Recognition of nitrilotriacetate monooxygenase component B by a designed antibody Fv

The target is component B of a bacterial nitrilotriacetate monooxygenase, with the sequence: MTLPMRAQPFDTRDYRRALGQFATGVCVVTTRDADGHPQGLTVNSFSSVSLDPPLVLWSLTTDSAILPAFQHAGHFAVNVLASDQMDVSNRFASPGERFQGLDWESGHADLPLLSGCLANFECKTVATHPGGDHLIFIGEVMRYDARPGEPLIYSGGRYAVAEPHPGFD

The starting antibody Fv has the sequence: VH: EVKLEESGGGLVQPGGSMKLSCVASGFTVGEYSMNWVRQSPEKGLDWVAEIYLMGTSTVTHYAESVKGRFTISRDDSKNSVYLQMNNLRPEDTGIYYCTPSSSSLPYWGQGTLVTVSA VL: DVVMTQTPLSLPVSLGDQASISCRSSQSVNEGIFGSDIHWFLQKPGQSPKLLIYKETNRASGVPERFSGSGSGTDFTLKISRVEAEDLGVYFCSQEGVNYDTFGGGTKLEIK

Folding the sequences together gives this model.
């Protein structure tokens, strides 16, 4: 039974612009496929969920060619990008050789960990949930590492960098 | 009935200026993103500029090839969109279309021809 | 900016043939943070472009079922199951981004 309906479909471009008013960091989520090859893609859907247990989430379109790798692996890493890693962000959003020539190493569960990132979170997938045209991954953080630096920001459909607010330290 | 009518095209020398107009009927231009798209035999279809409202604020975007030279504007009292083109170059030659660029309102005008030639 | 590479440039057919037109984007358009939509247009001689397919697979109002769109990531296809005379013209794919649009170079569908 369908209780309420929207009056009419949203204009997708206008809706995406409204969503883009919420600035985010930029991450690369990584795993290994069934053949052991590293896989990864750029996302801005990363969020914390819980401190105890330590949970994070992110989402992936159900049409993605690498969705089976993330579903079968049972593990993923979140690599939080620094302001000087826009080239890494573009690499994992584009076709081609994403890992070749890139500085990275294997972590726990053989997860690819990208170098130069502000943080790396090594996660075990504990749940997935349908989210319309996306699948939501919930991960328990098994290990993490972080470093000082400036974040890569995504806002209004553009990359940006952070500045301290002039009213605060 | 939705209609879009472009006008103001013609022949202009390189470095010249021209202003295009687009008059809409059957919908309100302020309720949609409004675009200029141009077409030439050499470059095909080439998006030029966009104007829309975010809340009450006017937002514009421009293709890199025209930024600083072209200005898109809107006059809600005339239900019209404009494209002021300055410092025109031969590569700006083409048919200029006005369109809401919306899947819910997928109409293009008939176009107006701009020719930039010595 | 996302570049759309469209093939072929010309597609000669006989009436009743199946036709297939391809677009490739320089970046994934429906994965990750780059939320873009792929549309397909037909421009008949002397006319402005008209929308055929929006958001990769959805037929616009009044578009016959013989037109279908498919694809994801970087590879997108428009198929015409049985070409009719009214289908002749130039087909364009487009990427509708947040801040800009880009277009494929066009495919002329013409009689052999």
């Amino acid at each position: 039974m369908t209780l309420p309906m929207r009056a009419q479909p949203f204009d997708t471009r206008d809706y995406r612009r409204a969503l883009g008013q919420f600035a985010t960091g930029v991450c690369v989520v990584t795993t290994r496929d069934a053949d052991g090859h590293p896989q990864g893609l750029t996302v801005n859907s990363f969020s914390s969920v819980s401190l105890d247990p330590p949970l994070v989430l992110w989402s992936l379109t159900t049409d993605s060619a690498i969705l089976p790798a993330f579903q079968h692996a049972g593990h993923f890493a979140v690599n939080v990008l620094a302001s000087d890693q826009m080239d890494v962000s573009n690499r994992f959003a584009s076709p081609g050789e994403r890992f070749q020539g890139l500085d990275w190493e294997s972590g726990h569960a053989d997860l690819p960990l990208l170098s130069g990132c502000l943080a790396n979170f090594e996660c075990k997938t504990v749940a997935t949930h349908p989210g319309g045209d996306h699948l939501i991954f919930i991960g328990e953080v098994m290990r993490y590492d972080a470093r000082p630096g400036e974040p890569l920001i995504y806002s209004g459909g553009r990359y940006a960098v952070a500045e301290p607010h002039p009213g605060f330290d | 009935e939705v209609k879009l009518e472009e006008s103001g095209g013609g022949l202009v020398q390189p470095g010249g200026s021209m202003k295009l107009s687009c008059v809409a009927s059957g919908f309100t231009v302020g309720e949609y993103s409004m675009n200029w798209v141009r077409q030439s035999p050499e470059k095909g279809l080439d998006w030029v500029a966009e104007i829309y409202l975010m809340g009450t604020s006017t937002v514009t975007h421009y293709a890199e090839s025209v930024k600083g030279r072209f200005t898109i504007s809107r006059d809600d009292s005339k239900n019209s969109v404009y494209l002021q083109m300055n410092n025109l170059r031969p590569e700006d030659t083409g048919i200029y279309y006005c369109t809401p660029s919306s899947s819910s309102l997928p109409y293009w005008g008939q176009g107006t021809l701009v020719t930039v030639s010595a | 900016d996302v570049v759309m590479t469209q093939t072929p440039l010309s597609l000669p057919v006989s009436l009743g043939d199946q036709a297939s037109i391809s677009c490739r984007s320089s970046q994934s358009v429906n994965e990750g943070i780059f939320g873009s939509d792929i549309h397909w247009f037909l421009q008949k001689p002397g006319q402005s472009p008209k929308l055929l397919i929006y958001k990769e697979t959805n037929r616009a109002s009044g578009v016959p079922e013989r037109f279908s769109g498919s694809g994801s990531g970087t590879d997108f296809t428009l198929k015409i199951s049985r070409v009719e005379a009214e289908d002749l013209g130039v087909y364009f794919c487009s990427q509708e981004g947040v801040n800009y649009d880009t277009f494929g170079g066009g495919t002329k569908l013409e009689i052999k």

The site includes a helix bearing Arg13, Arg16 and Arg17, strand residues such as Thr42, Val43, Thr61 and Tyr154, and loops around Ala93 and Gly157. Initially, CDR-L1 reaches across the strands, while CDR-L3 and the heavy chain face the helix. Antibody residues carry the prefix H: or L: and are numbered sequentially along each chain; target residues have no prefix. All structures and effects on binding are computed, and none has been checked by experiment. Each mutant is compared with the best design so far, called the reference.

The substitutions L:N30S in CDR-L1 and L:Y100F in CDR-L3 together give weaker predicted binding. Serine grazes Asp63 and Ser64 as well as Thr61, and phenylalanine remains, like the tyrosine, only lightly in contact with Arg13. Hydrogen bonds appear elsewhere, but L:Glu31 stops resting against Thr61 and Ser64. That loss may matter, although the two substitutions cannot be judged separately.

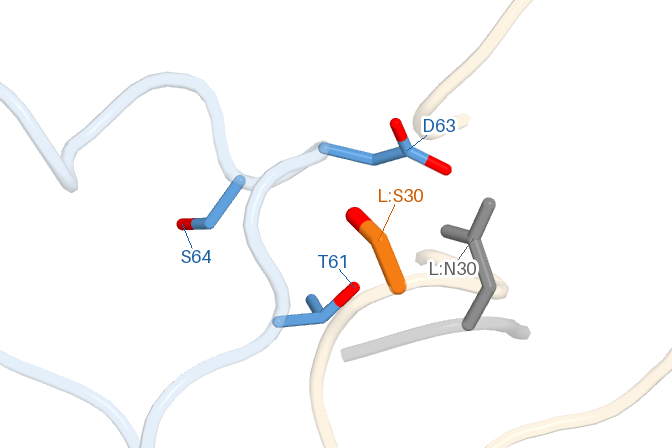
L:N30S beside Thr61, Asp63 and Ser64, with the old side chain in gray, the new one in orange and target residues in blue. The close-ups each come from a single predicted structure, whose polar contacts are dashed; the text counts only contacts that most of the models share.

With H:M54F in CDR-H2 and L:G97D in CDR-L3, predicted binding is improved. Methionine lies against Gln21 alone, whereas the phenylalanine ring also covers Arg17 and Ala18, plausibly burying more of the helix. L:Asp97 keeps the glycine's backbone hydrogen bond to Arg13, and L:Tyr100 gains one to the same arginine. Either substitution could be responsible, and both pass into the new reference.

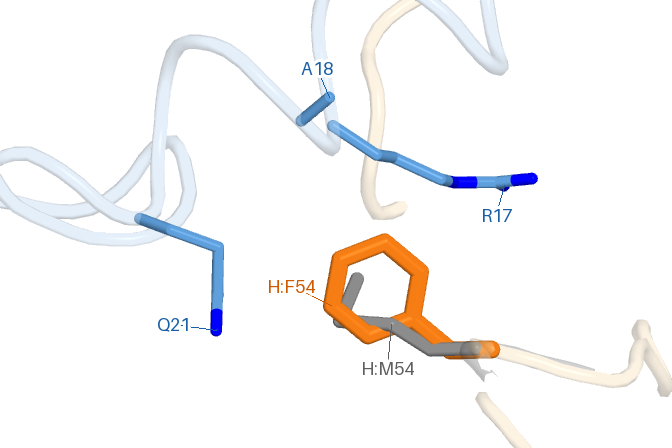
H:M54F with Arg17, Ala18 and Gln21 of the target.

L:G32S in CDR-L1 leaves predicted binding essentially unchanged. Glycine only brushes Thr42, Val43, Asn44 and His134, while serine forms a hydrogen bond to the Thr42 backbone. The bond from L:Tyr100 to Arg13 disappears, however. A new hydrogen bond often gains little, because its partners must first give up water. The reference keeps its glycine.

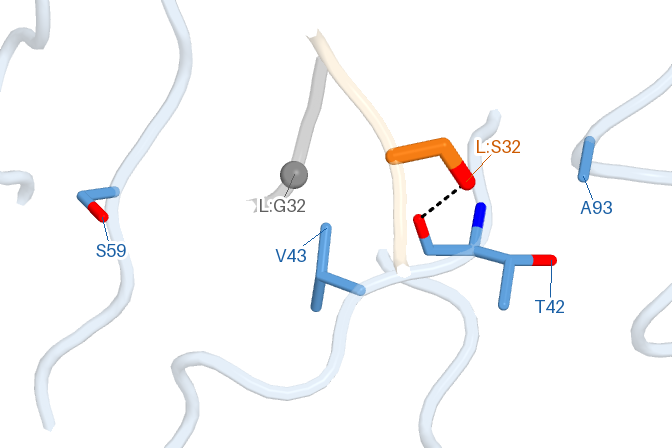
L:G32S near Thr42, Val43, Ser59 and Ala93.

Combining L:E31I with L:D97F makes predicted binding much weaker, and the complex cannot be modeled reliably. In the reference, L:Glu31 lies against Leu41 and Thr61 and hydrogen-bonds to Ser64, a bond that an isoleucine side chain cannot make. L:Asp97 holds Arg13 through its backbone, which phenylalanine could in principle also do. This suggests position 31 as the cause without establishing it.

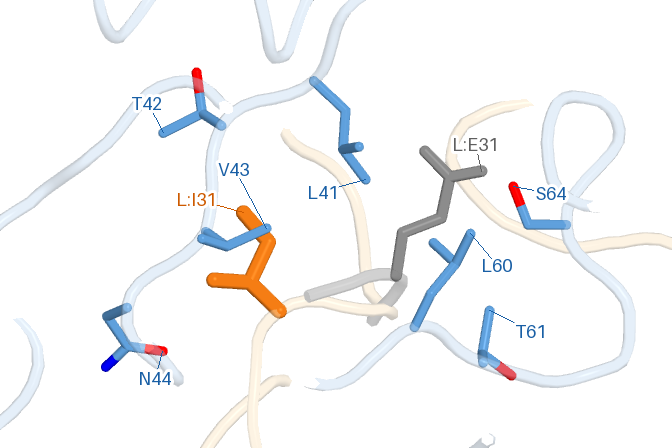
L:E31I laid onto the reference pose, among Leu41, Thr42, Val43, Asn44, Thr61 and Ser64.

For the mutant carrying L:E31D, L:F34L, L:S36P and L:D97W, predicted binding is greatly reduced, with no trustworthy placement on the target. Aspartate shortens the reach of position 31, and leucine removes a ring that sits against Thr42, Val43, Asn44 and Tyr154. Proline constrains a backbone that hydrogen-bonds to Arg16, and tryptophan adds bulk near Arg13. Any of these could contribute, and none is retained.

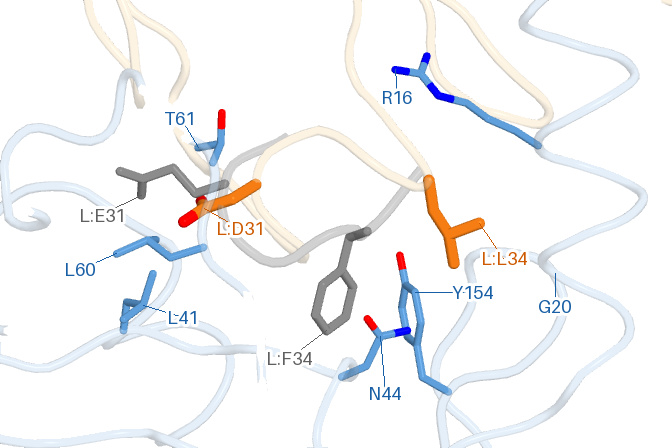
L:F34L and L:E31D with Arg16, Leu41, Asn44, Thr61 and Tyr154.

Predicted binding is about the same after L:G35P in CDR-L1. Where glycine scarcely meets Arg16, proline rests against Arg16 and Tyr154 and makes a backbone hydrogen bond to the arginine. Nearby, L:Ile33 gains contact with Val26 and a main-chain hydrogen bond with Thr42. Why these additions bring no benefit is unclear, and the reference stands.

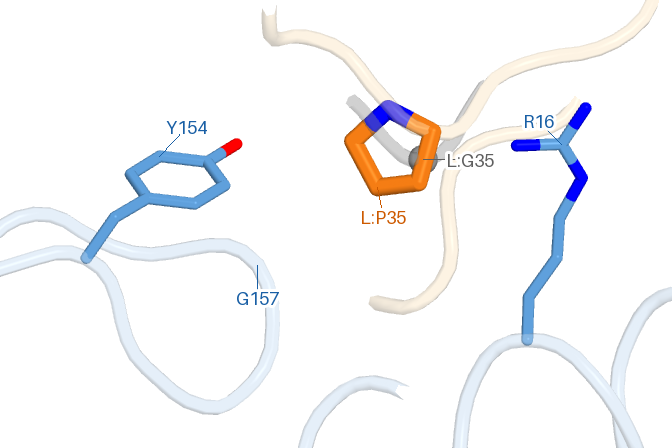
L:G35P beside Arg16, Tyr154 and Gly157.

The CDR-L3 pair L:D97G and L:V98R sharply reduces predicted binding. Both positions keep their backbone hydrogen bonds, but L:Arg98 lies against Arg16 and Gly157, whereas valine lies against Arg16 and Arg17. The bonds from L:Gln27 to Asn90 and from L:Tyr100 to Arg13 are lost. Placing a positive charge among the target's arginines is a likely penalty, though it cannot be separated from the loss of the aspartate.

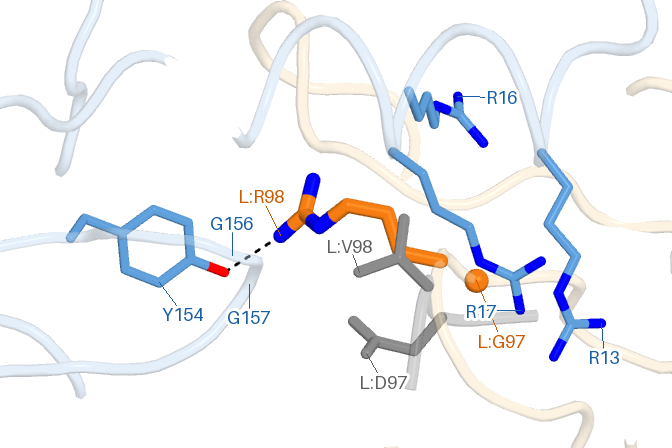
L:V98R and L:D97G with Arg13, Arg16, Arg17 and Gly157.

L:D97Q alone gives weaker predicted binding. The backbone bond to Arg13 survives and L:Val98 gains another, but L:Asn99 loses its contact with Arg158. Neither side chain at position 97 has a clear partner on the target, so the effect may be indirect, through the shape or charge of the loop. Aspartate stays in the reference.

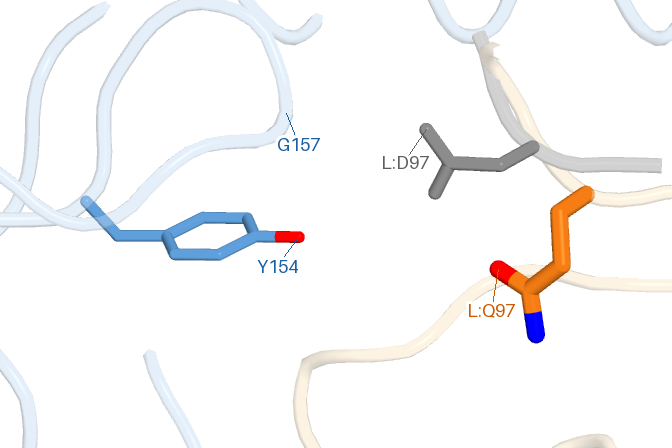
L:D97Q near Tyr154 and Gly157.

When L:Y100L is introduced, predicted binding is far weaker. The backbone hydrogen bond to Arg13 dwindles to a slight contact, but the L:G32S mutant loses that bond at no net cost. More telling, perhaps, is that L:Asn99 lets go of both the Gly156 backbone and Arg158. The tyrosine may support the conformation of CDR-L3, positioning its neighbor against the target.

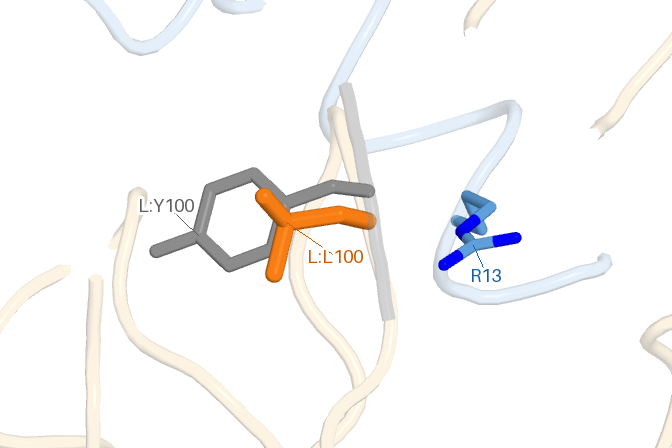
L:Y100L next to Arg13.

With L:G35Q, predicted binding is stronger. Glutamine lies along Arg16, which glycine hardly reaches, and L:Ile33 gains contacts with Val26 and the Thr42 backbone. Hydrogen bonds to Ser94, Asp63 and Arg13 are lost elsewhere. Proline at position 35 produces the same gains at L:Ile33 without benefit, so the advantage may come from a flexible, polar side chain beside the arginine. This mutant becomes the reference.

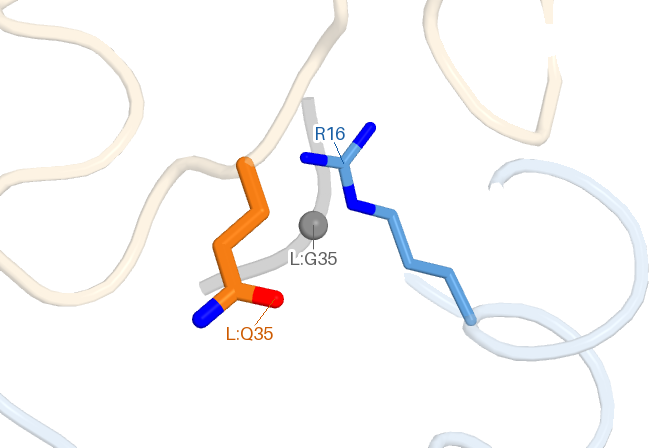
L:G35Q next to Arg16.

Introducing L:G32A, L:I33P, L:D97F and L:D101T together improves predicted binding. Alanine, like glycine, only skims the region around Thr42. Proline keeps the isoleucine's contacts with Asn44 and Tyr154 but gives up Val26, Thr42 and Val43. L:Phe97 preserves the backbone bond to Arg13 and adds contact with Gly157, while L:Thr101 abandons a salt bridge to Arg13. Elsewhere, L:Ser26 regains its bond to Ser94 and L:Gln27 settles against Ala93, although H:Tyr52 loses a bond to Arg17 and H:Lys67 approaches the like-charged Arg158. The gain belongs to the set as a whole, and all four substitutions enter the reference. Phenylalanine is evidently acceptable at position 97 in this setting.

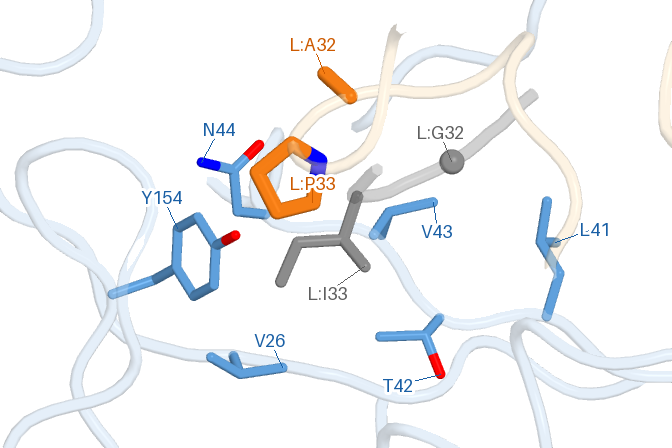
L:I33P and L:G32A with Val26, Thr42, Val43, Asn44 and Tyr154.

The reversion L:P33I makes predicted binding much weaker. Isoleucine recovers its contacts with Val26, Thr42 and Val43, including the main-chain hydrogen bond, yet L:Ser26 and L:Gln27 disengage from Ser94 and Ala93. Proline is thus the better residue in this background despite touching less of the target. Its ring may hold CDR-L1 in a shape that seats the whole loop, and it is kept.

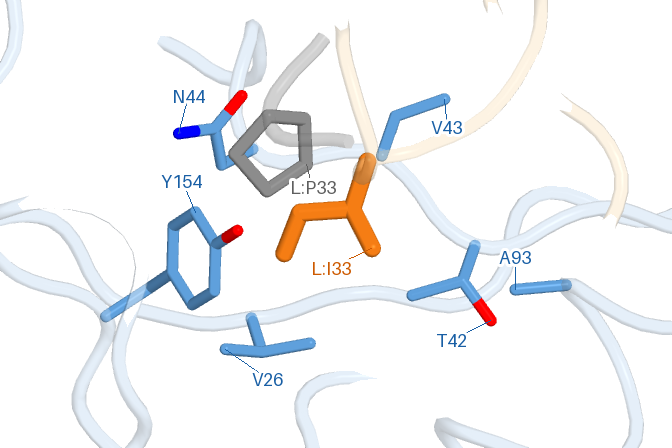
L:P33I among Val26, Thr42, Val43, Asn44, Ala93 and Tyr154.

Predicted binding is greatly reduced by L:E31L. Glutamate rests against Val43 and Thr61 and hydrogen-bonds to His134 and the Thr61 backbone. With leucine the pose shifts: the new side chain meets Thr42, Val43, Asn44 and Tyr154, L:Pro33 loses its contacts with the latter two, and L:Asn30 releases Asp63. The long, polar glutamate appears to fix the register of the loop, consistent with the poor results of the mutants containing isoleucine or aspartate here.

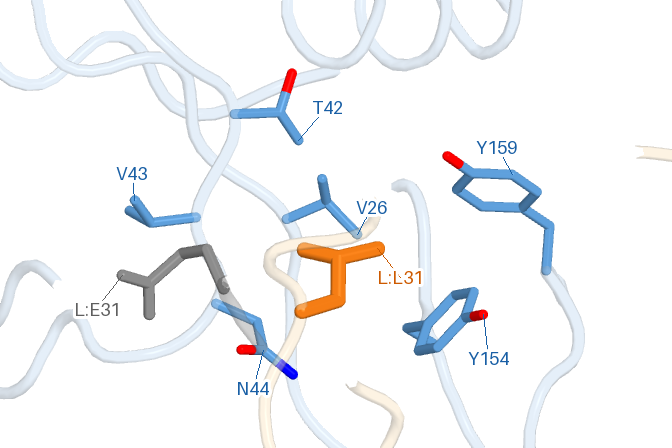
L:E31L with the reference binder laid onto the new pose, near Thr42, Val43, Asn44 and Tyr154.

L:Q35F together with L:Y100W gives far weaker predicted binding. Phenylalanine lies against Arg16 and His134 but lacks the backbone hydrogen bond that glutamine makes to Arg16 in this reference. Tryptophan, like tyrosine, has only a glancing contact with Arg13. L:Asn30 loses Asp63 and L:Glu31 loses Val43, suggesting a disturbed CDR-L1, though either enlarged side chain could be at fault. Neither is adopted.

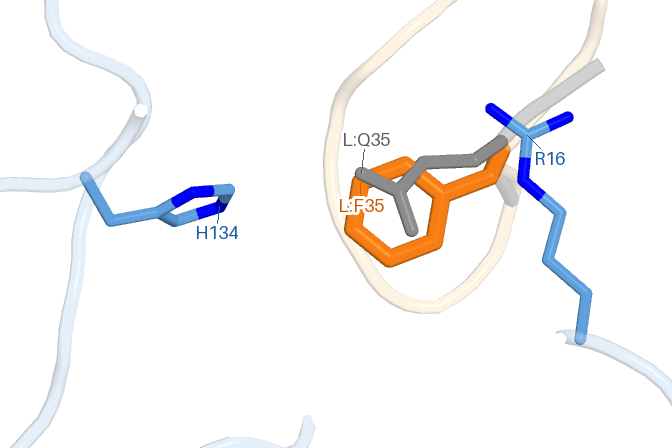
L:Q35F beside Arg16 and His134.

With H:Y52D, H:F54E, L:D37I and L:F97W, predicted binding is severely reduced, and modeling yields no dependable complex. The heavy-chain substitutions remove the rings that cover Arg17, Ala18 and Gln21. Isoleucine cannot replace the salt bridge from L:Asp37 to Arg16, and tryptophan enlarges the side chain next to Gly157. Extra acidic groups near the basic helix apparently do not compensate, but the individual effects are unresolved.

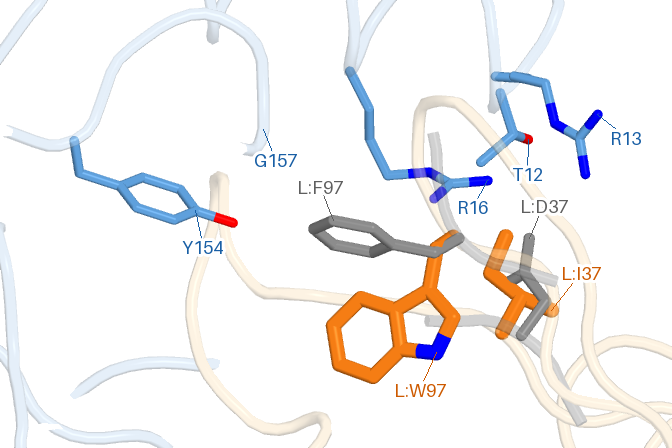
L:F97W and L:D37I with Thr12, Arg13, Arg16, Tyr154 and Gly157.

The best design overall carries H:M54F, L:G32A, L:I33P, L:G35Q, L:G97F and L:D101T. Its interface is modeled with confidence, and its predicted binding is much stronger than that of the starting Fv. Its sequence is: VH: EVKLEESGGGLVQPGGSMKLSCVASGFTVGEYSMNWVRQSPEKGLDWVAEIYLFGTSTVTHYAESVKGRFTISRDDSKNSVYLQMNNLRPEDTGIYYCTPSSSSLPYWGQGTLVTVSA VL: DVVMTQTPLSLPVSLGDQASISCRSSQSVNEAPFQSDIHWFLQKPGQSPKLLIYKETNRASGVPERFSGSGSGTDFTLKISRVEAEDLGVYFCSQEFVNYTTFGGGTKLEIK

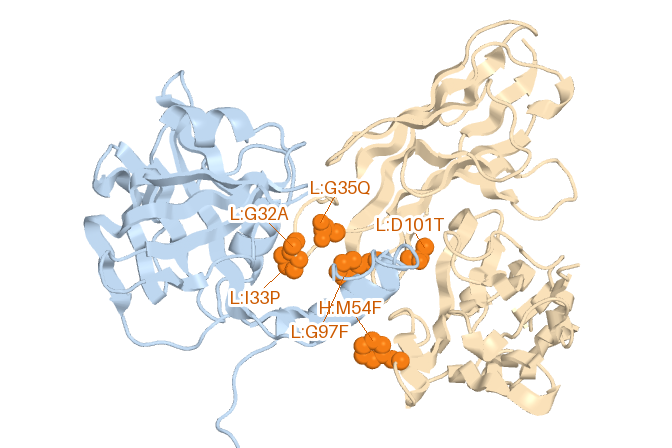
The final complex, with the target in pale blue, the binder in pale orange and side chains that differ from the start as orange spheres.

Along the helix, the predictions favor a combination of acidic and nonpolar side chains. H:Glu50 pairs with Arg13 and Arg17, L:Glu96 with Arg13, and L:Asp37 with Arg16, while H:Tyr52, H:Phe54 and L:Val98 cover the adjoining surface. The acidic residues are not varied singly, so their importance is inferred from their contacts. Across the strands, the preferred CDR-L1 has a long, hydrogen-bonding glutamate at L:31, proline at L:33 and glutamine at L:35, with the ring of L:Phe34 against Tyr154 and Tyr159. In CDR-L3, tyrosine is favored at L:100, and phenylalanine at L:97 fits beside Gly157.

The predictions argue against leucine at L:31 or L:100 and against restoring isoleucine at L:33. Less certainly, since these come only in combinations, they discourage a positive charge at L:98, tryptophan at L:97 or L:100, and removal of the CDR-H2 rings. Above all, they favor residues that seem to keep the light-chain loops seated, even where an alternative makes more contacts of its own.